The target is the bacterial small ribosomal subunit protein bS18.

Target sequence: MNKKSGRDSGLAMPKRRKSDPLVAAKIEFVDYKDVNLLRKFLSESGKILPARITGTSRTNQRMITKAIKRARAIGLLPFSGNS

Starting nanobody, numbered sequentially rather than by an antibody scheme: QVQLQESGGGLVQAGGSLRLSCAASERTFSLYDMGWFRQGPGKEREFAAAIRWINRRTYYADSVKGRFTISRDNDKNTVYLQMNSLKPDDTAVYYCAALDGPSASGLRRPEGYDYWGQGTQVTVSS

Backbone model:
């Protein structure tokens, strides 16, 4: 029983599962124009929060980062939020 | 628009336990910070507990620390407050609150939250 006892595919009730916040919100792709969503992944100073802080998977972190950089490039988000 | 509905309140003997629940009507619940506040008779609404969406970090008022535990289930869009070792002074209406986005006021102040539930009564008899 050293491997998982039972399933971990979403049926494992009370299984400690740190879920990706985008997965939990059923967000499959990120629109770079969705400023309210993107802002949640910025620190107070406007820096992109690391995945270990937000719990975001590697794949979704890359997607969020790409969307934020696009938004910054066209003026939808500042490079420095509250400074 | 977020709607919050508290449940689980009631009458309990001192030393007992209750678990409060707050169901949210928001698909993106996993990206909200959540809090519990309480208001005793003739008193101002006061902070009890909060949980961030980031790393699920938790915060407690000194008066409840060690007795209350806040938790969340993002799959069920629900936040919980497990209240143990209840005292008569814990008697209050308990309110669930939600914050969408960064807070300038912080999580311990009512002004820091965007949405509020209707409250659930908790009464602790001696």
């Amino acid at each position: 029983m050293n491997k998982k006892s039972g399933r971990d595919s979403g049926l494992a009730m009370p299984k400690r599962r740190k879920s990706d916040p985008l997965v939990a919100a059923k967000i499959e792709f990120v629109d770079y124009k969705d400023v309210n969503l993107l802002r949640k992944f910025l620190s107070e100073s406007g820096k992109i929060l690391p995945a270990r802080i937000t719990g975001t998977s590697r794949t979704n972190q890359r997607m969020i980062t790409k969307a934020i950089k696009r938004a910054r490039a066209i003026g939808l988000l500042p490079f420095s939020g509250n400074s | 628009q977020v709607q919050l509905q508290e449940s689980g309140g009631g009458l309990v003997q001192a030393g007992g336990s209750l678990r409060l629940s707050c169901a949210a009507s928001e698909r993106t619940f996993s990206l909200y910070d959540m809090g519990w506040f309480r208001q005793g008779p003739g008193k101002e609404r006061e902070f009890a507990a909060a949980i961030r969406w980031i790393n699920r970090r938790t915060y407690y008022a000194d008066s409840v620390k060690g007795r209350f535990t806040i938790s969340r289930d993002n799959d069920k869009n629900t936040v919980y407050l497990q209240m143990n070792s209840l005292k008569p002074d814990d008697t209050a209406v308990y309110y669930c609150a939600a914050l969408d986005g960064p807070s300038a006021s912080g999580l311990r102040r009512p002004e820091g939250y965007d949405y509020w539930g209707q409250g659930t009564q908790v009464t602790v008899s001696s």

Every structure and effect on binding here is predicted, not measured.

Round 1 changes the binder's serine 30 to arginine and aspartate 100 to serine. Ser30 rests on target Pro21 and hydrogen-bonds to its backbone, while Asp100 forms a salt bridge with target Lys40. The variant is predicted to bind more weakly and is dropped. It has no reliable placement on the target; losing the charge pair could be responsible, but so could the bulky arginine.

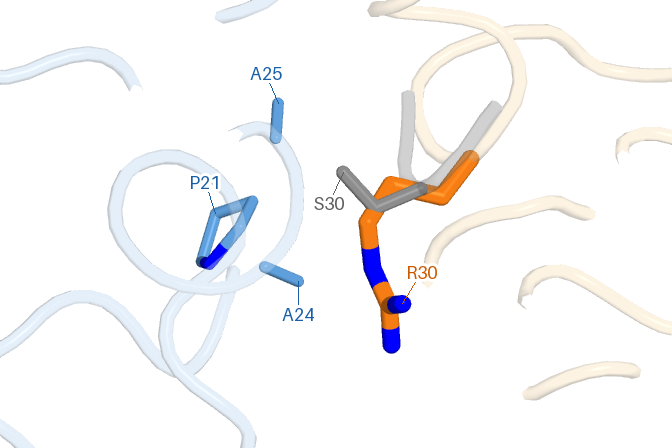
Serine 30 to arginine near target Pro21, Ala24 and Ala25, with the old side chain gray, the new one orange and target residues blue. Here and below, any dashes link polar atoms that lie close in one sampled model; the text follows the consensus of the predictions, so the two can differ.

Round 2 tries arginine 56 to glycine and glycine 101 to leucine, at positions that only graze target Ser19 and Lys40, respectively. Predicted binding is about the same, so the starting design remains the incumbent. Gly56 makes no lasting contact, Leu101 lies against target Arg39 and Lys40, and binder Asp100 gains a backbone hydrogen bond with Lys40, all without a net benefit.

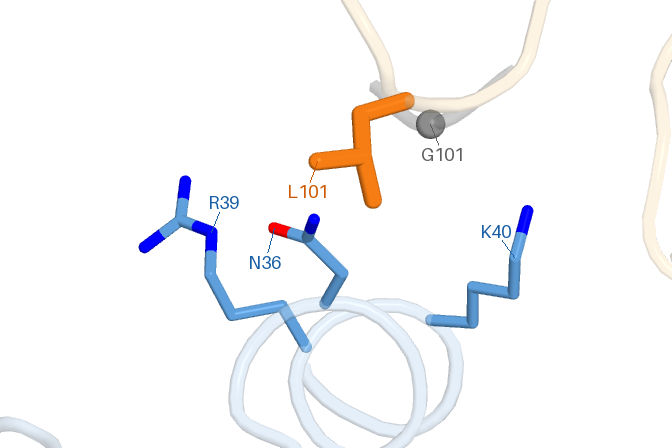
Glycine 101 to leucine, with target Asn36, Arg39 and Lys40.

Round 3 pairs leucine 31 to glutamine with tryptophan 53 to valine. Both original residues sit against target Pro21, Lys40 and Phe41; Leu31 also has a backbone hydrogen bond with Lys40, and Trp53 reaches target Thr54. The modelled interaction gets weaker, and the pair is discarded. No convincing arrangement emerges, perhaps because too much nonpolar cover is removed from this patch.

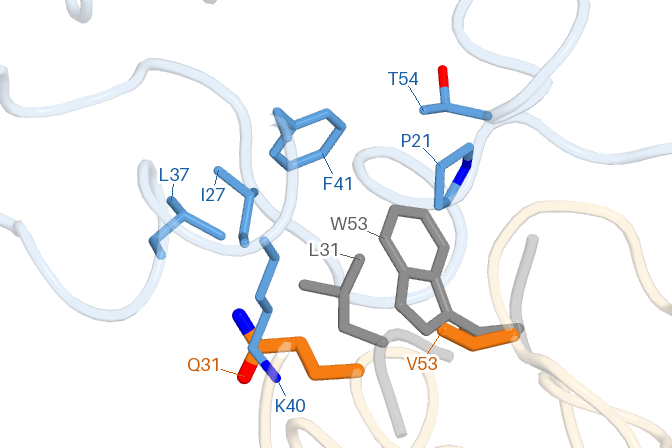
Leucine 31 to glutamine and tryptophan 53 to valine, overlaid on the earlier pose near target Pro21, Lys40 and Phe41.

In round 4, serine 30 to methionine accompanies asparagine 55 to lysine. Ser30 bonds to target Pro21, and Asn55 touches target Ile53, with a hydrogen bond between their backbones. The pair is predicted to be damaging, and the incumbent stays. Its placement is uncertain, so a lost serine hydroxyl cannot be separated from the possible cost of adding positive charge near a basic target.

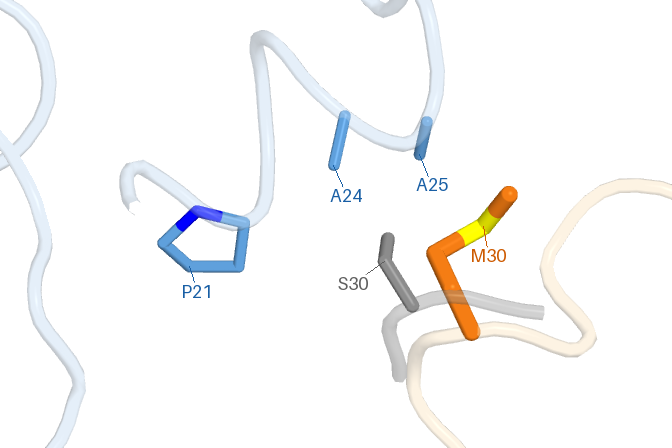
Serine 30 to methionine beside target Pro21, Ala24 and Ala25.

Round 5 takes isoleucine 54 to valine and glycine 101 to isoleucine. Ile54 leans on target Ile53, while Gly101 skims target Lys40. The substitutions are predicted to be tolerated, with no real gain, and are not kept. Val54 preserves the contact, probably because it resembles isoleucine in shape. Ile101 only brushes target Asn36 and Arg39, and binder Asp100 again gains its backbone bond with Lys40.

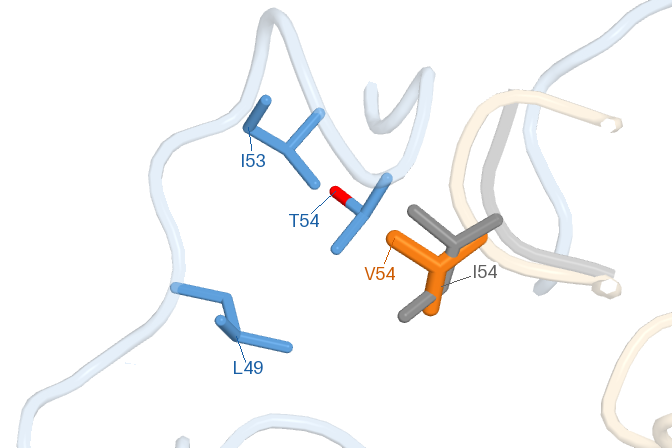
Isoleucine 54 to valine, with target Leu49, Ile53 and Thr54.

Round 6 changes only asparagine 55 to methionine, at the CDR2 position that touches target Ile53 and bonds to its backbone. The modelled interaction gets stronger, making this the incumbent. Met55 still rests on that isoleucine, although the hydrogen bond is gone. A flexible, uncharged, nonpolar side chain may suit this hydrophobic neighbour better than an amide or a lysine.

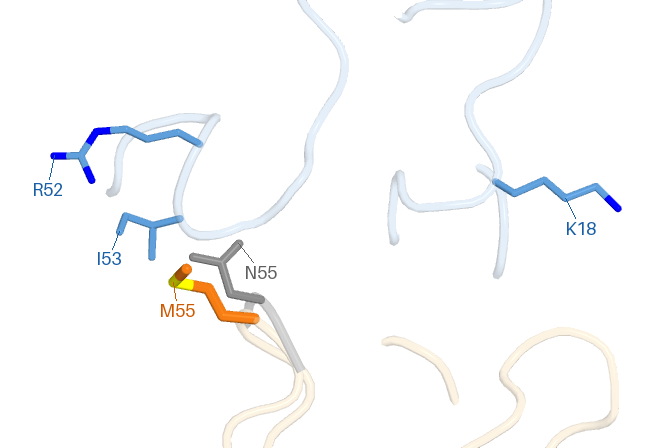
Asparagine 55 to methionine among target Lys18, Arg52 and Ile53.

Round 7 tests serine 103 to threonine, at a CDR3 position with no consistent target contact. Predicted binding hardly moves, and serine stays. Threonine also fails to engage the target, so its extra methyl group presumably has little to act on.

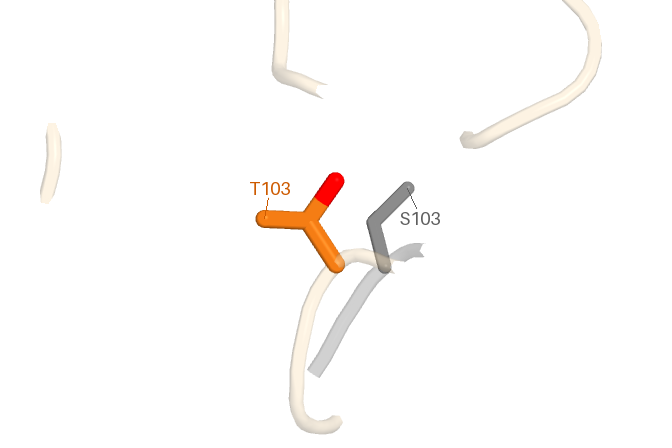
Serine 103 to threonine, with no target residue near enough to show.

Round 8 combines serine 30 to asparagine with glycine 101 to valine. Ser30 holds target Pro21, and Gly101 lightly touches target Asn36 and Lys40. This design is predicted to bind more tightly, and both substitutions carry forward. Asn30 keeps the bond to Pro21's backbone and lies against target Ala24 and Ala25, while Val101 meets target Asn36 and Arg39. Binder Asp100 gains its backbone bond with Lys40, and binder Leu31 loses target Phe41. That Asp100 bond appeared earlier without benefit, so the new side-chain contacts seem the likelier cause, though neither substitution can take sole credit.

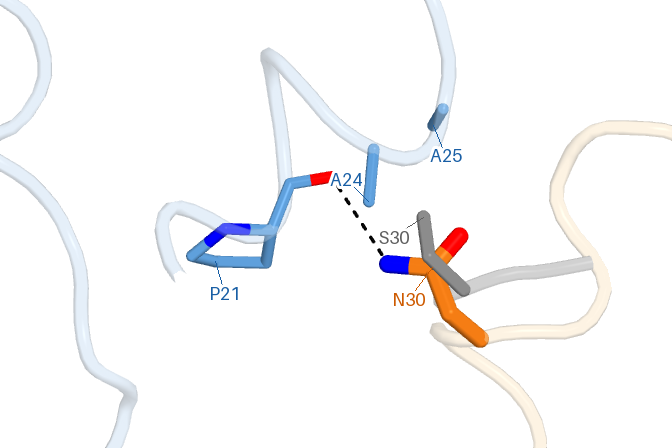
Serine 30 to asparagine next to target Pro21, Ala24 and Ala25.

Round 9 converts isoleucine 54 to leucine, where the binder presses against target Ile53. The modelled interaction gets much weaker, so isoleucine is retained. The variant finds no dependable pose. Since these side chains are isomers and valine was tolerated, branching at the beta carbon probably matters more than size.

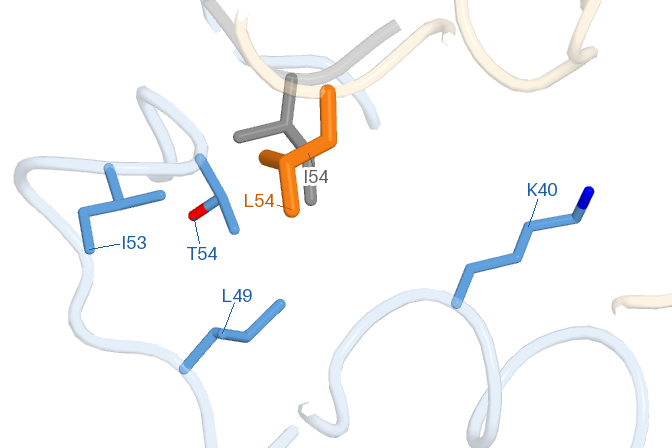
Isoleucine 54 to leucine, with target Lys40, Leu49, Ile53 and Thr54.

Round 10 brings tyrosine 32 to glutamine and isoleucine 54 to methionine. Tyr32 just reaches target Lys40, and Ile54 sits on target Ile53. The combination is predicted to be severely damaging and is rejected. Its contacts cannot be trusted. Methionine's lack of a beta branch fits the previous round, but losing the aromatic ring may also contribute.

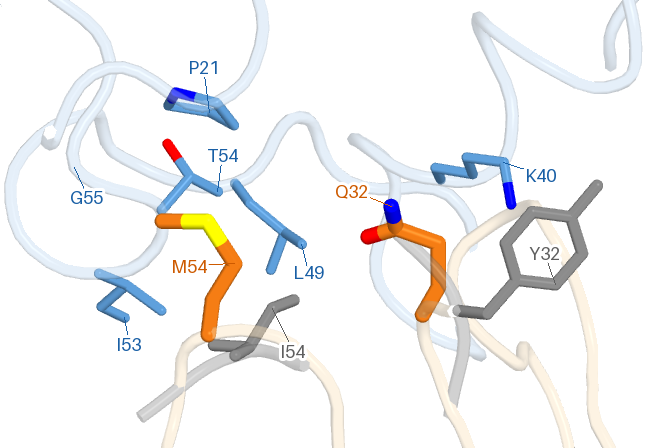
Tyrosine 32 to glutamine and isoleucine 54 to methionine, overlaid on the earlier pose near target Lys40, Ile53 and Thr54.

Round 11 joins serine 103 to threonine with alanine 104 to leucine. Neither original residue touches the target consistently. Tighter binding is predicted, and the pair enters the incumbent. Leu104 makes a backbone hydrogen bond with target Glu44, Thr103 grazes the same residue, and binder Pro102 settles against target Lys40. Threonine alone did little in round 7, which points to leucine, or the combination, helping to position the loop.

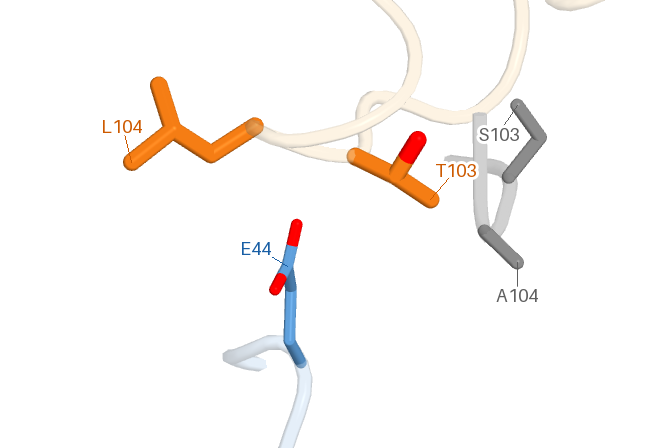
Serine 103 to threonine and alanine 104 to leucine near target Glu44, with the old binder overlaid on the new pose.

Round 12 makes a single substitution, tryptophan 53 to valine, removing a ring that spans target Pro21, Lys40, Phe41 and Thr54. The modelled interaction is essentially unchanged, and the incumbent keeps tryptophan. Val53 has no stable contact, and the nanobody shifts. Binder Asn30 moves its hydrogen bond to the backbone of target Ala24, Thr28 leaves target Ala25, and Leu31 leaves target Pro21. A new salt bridge from binder Glu26 to target Lys26 may compensate. This casts suspicion on Gln31 in round 3, although the background differs.

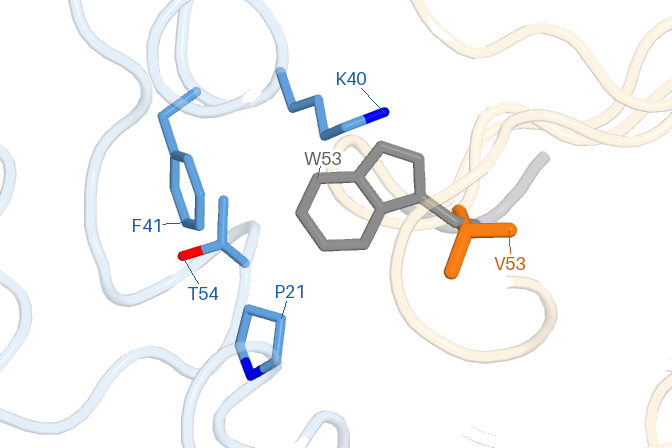
Tryptophan 53 to valine, with target Pro21, Lys40, Phe41 and Thr54.

Round 13 changes asparagine 30 to aspartate and aspartate 100 to alanine. Asn30 contacts target Pro21, Ala24 and Ala25, while Asp100 holds target Lys40 by a salt bridge and a backbone bond. The variant is predicted to bind far more weakly and is set aside. No clear binding mode remains. Either substitution could be responsible: aspartate's side chain cannot donate a hydrogen bond to a backbone carbonyl, and alanine cannot pair with lysine's charge.

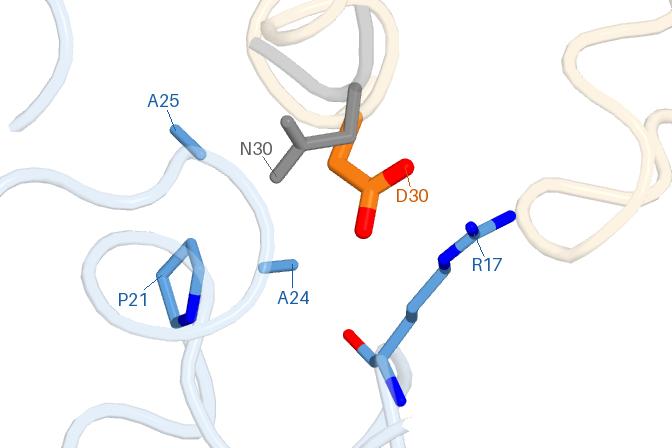
Asparagine 30 to aspartate near target Arg17, Pro21, Ala24 and Ala25.

Round 14 tries tyrosine 32 to phenylalanine, at the binder's glancing contact with target Lys40. The substitution is predicted to be neutral and is not adopted. Phe32 touches the lysine just as lightly, suggesting that the hydroxyl contributes little.

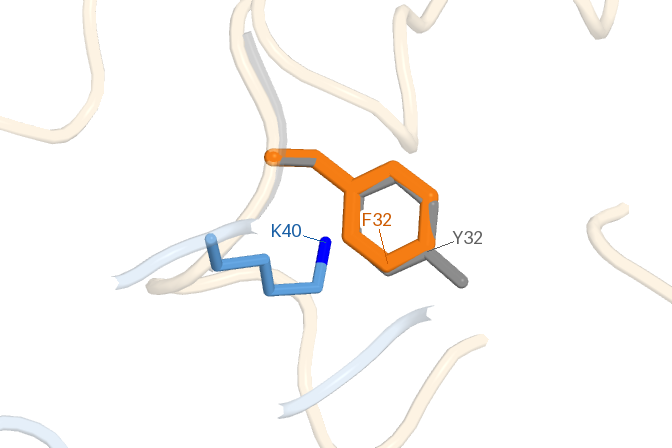
Tyrosine 32 to phenylalanine beside target Lys40.

Round 15 couples isoleucine 54 to threonine with serine 105 to asparagine. Ile54 rests on target Ile53, and Ser105 brushes target Glu44. Predicted binding weakens, leaving the incumbent in place. Binder Thr54 contacts target Ile53 and Thr54, while Asn105 remains peripheral. Threonine keeps the beta branch but puts a hydroxyl by a nonpolar surface, a plausible cost that this pair does not isolate.

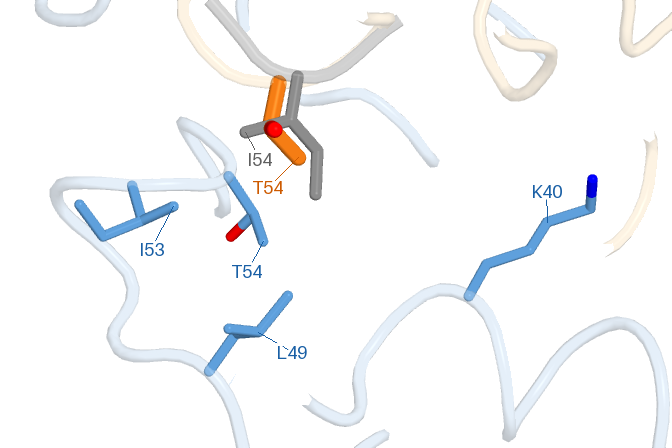
Isoleucine 54 to threonine, with target Lys40, Leu49, Ile53 and Thr54.

Round 16 takes threonine 28 to arginine, where CDR1 lies against target Ala25. The substitution is predicted to be advantageous and is kept. Arg28 retains that contact, extends along target Ile27 and forms a salt bridge with target Asp34. Its long stem apparently covers nonpolar surface while delivering a charge to an acidic spot on this basic protein.

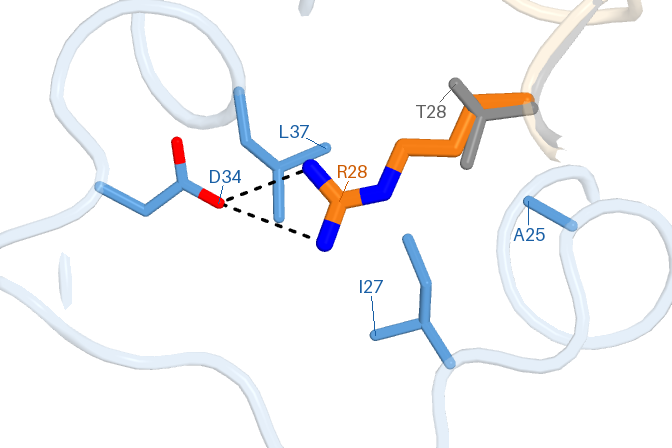
Threonine 28 to arginine among target Ala25, Ile27, Asp34 and Leu37.

Round 17 changes arginine 28 to serine, replacing the residue that touches target Ala25, Ile27 and Asp34. The modelled interaction gets weaker, so arginine stays. Ser28 scarcely reaches Ala25, and a new contact between binder Arg27 and target Lys26 seems unable to make up for the lost packing and salt bridge.

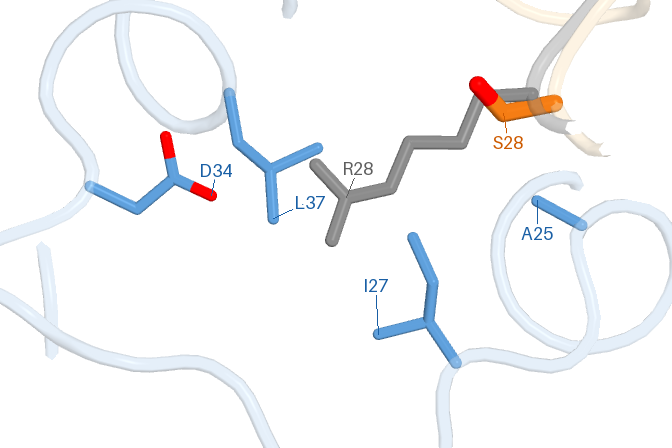
Arginine 28 to serine among target Ala25, Ile27, Asp34 and Leu37.

The best design overall comes from round 16. It carries Arg28, Asn30, Met55, Val101, Thr103 and Leu104 and is predicted to bind far more tightly than the start, although confidence in its interface is only moderate.

Final sequence: QVQLQESGGGLVQAGGSLRLSCAASERRFNLYDMGWFRQGPGKEREFAAAIRWIMRRTYYADSVKGRFTISRDNDKNTVYLQMNSLKPDDTAVYYCAALDVPTLSGLRRPEGYDYWGQGTQVTVSS

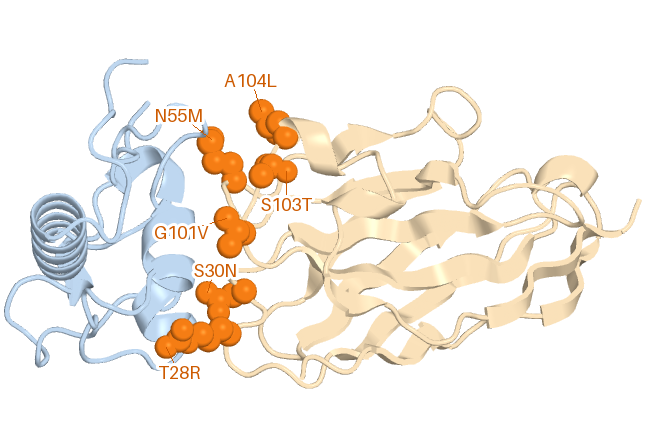
The final complex, with the target pale blue, the binder pale orange and side chains that differ from the start as orange spheres.

For this target, the predictions favor a CDR1 with a long, positive residue at 28 to reach target Asp34, a compact hydrogen-bond donor at 30 for the backbone of target Pro21, and leucine at 31 against target Pro21, Ala25 and Lys40. In CDR2, they favor a nonpolar, beta-branched residue at 54 and methionine at 55, both on target Ile53. Binder Trp53 covers a broad patch, yet appears replaceable if the pose shifts.

In CDR3, the favored pattern is aspartate at 100 for target Lys40, valine at 101 by target Asn36 and Arg39, proline at 102 on Lys40, and leucine at 104 by target Glu44. Framework Asp75 also pairs with target Lys18, though its importance is untested. The clearest things to avoid are leucine at 54 and serine in place of Arg28. With less certainty, because these substitutions came in pairs, the predictions also disfavor methionine or threonine at 54, long or acidic residues at 30, glutamine at 31, lysine at 55 and losing the negative charge at 100.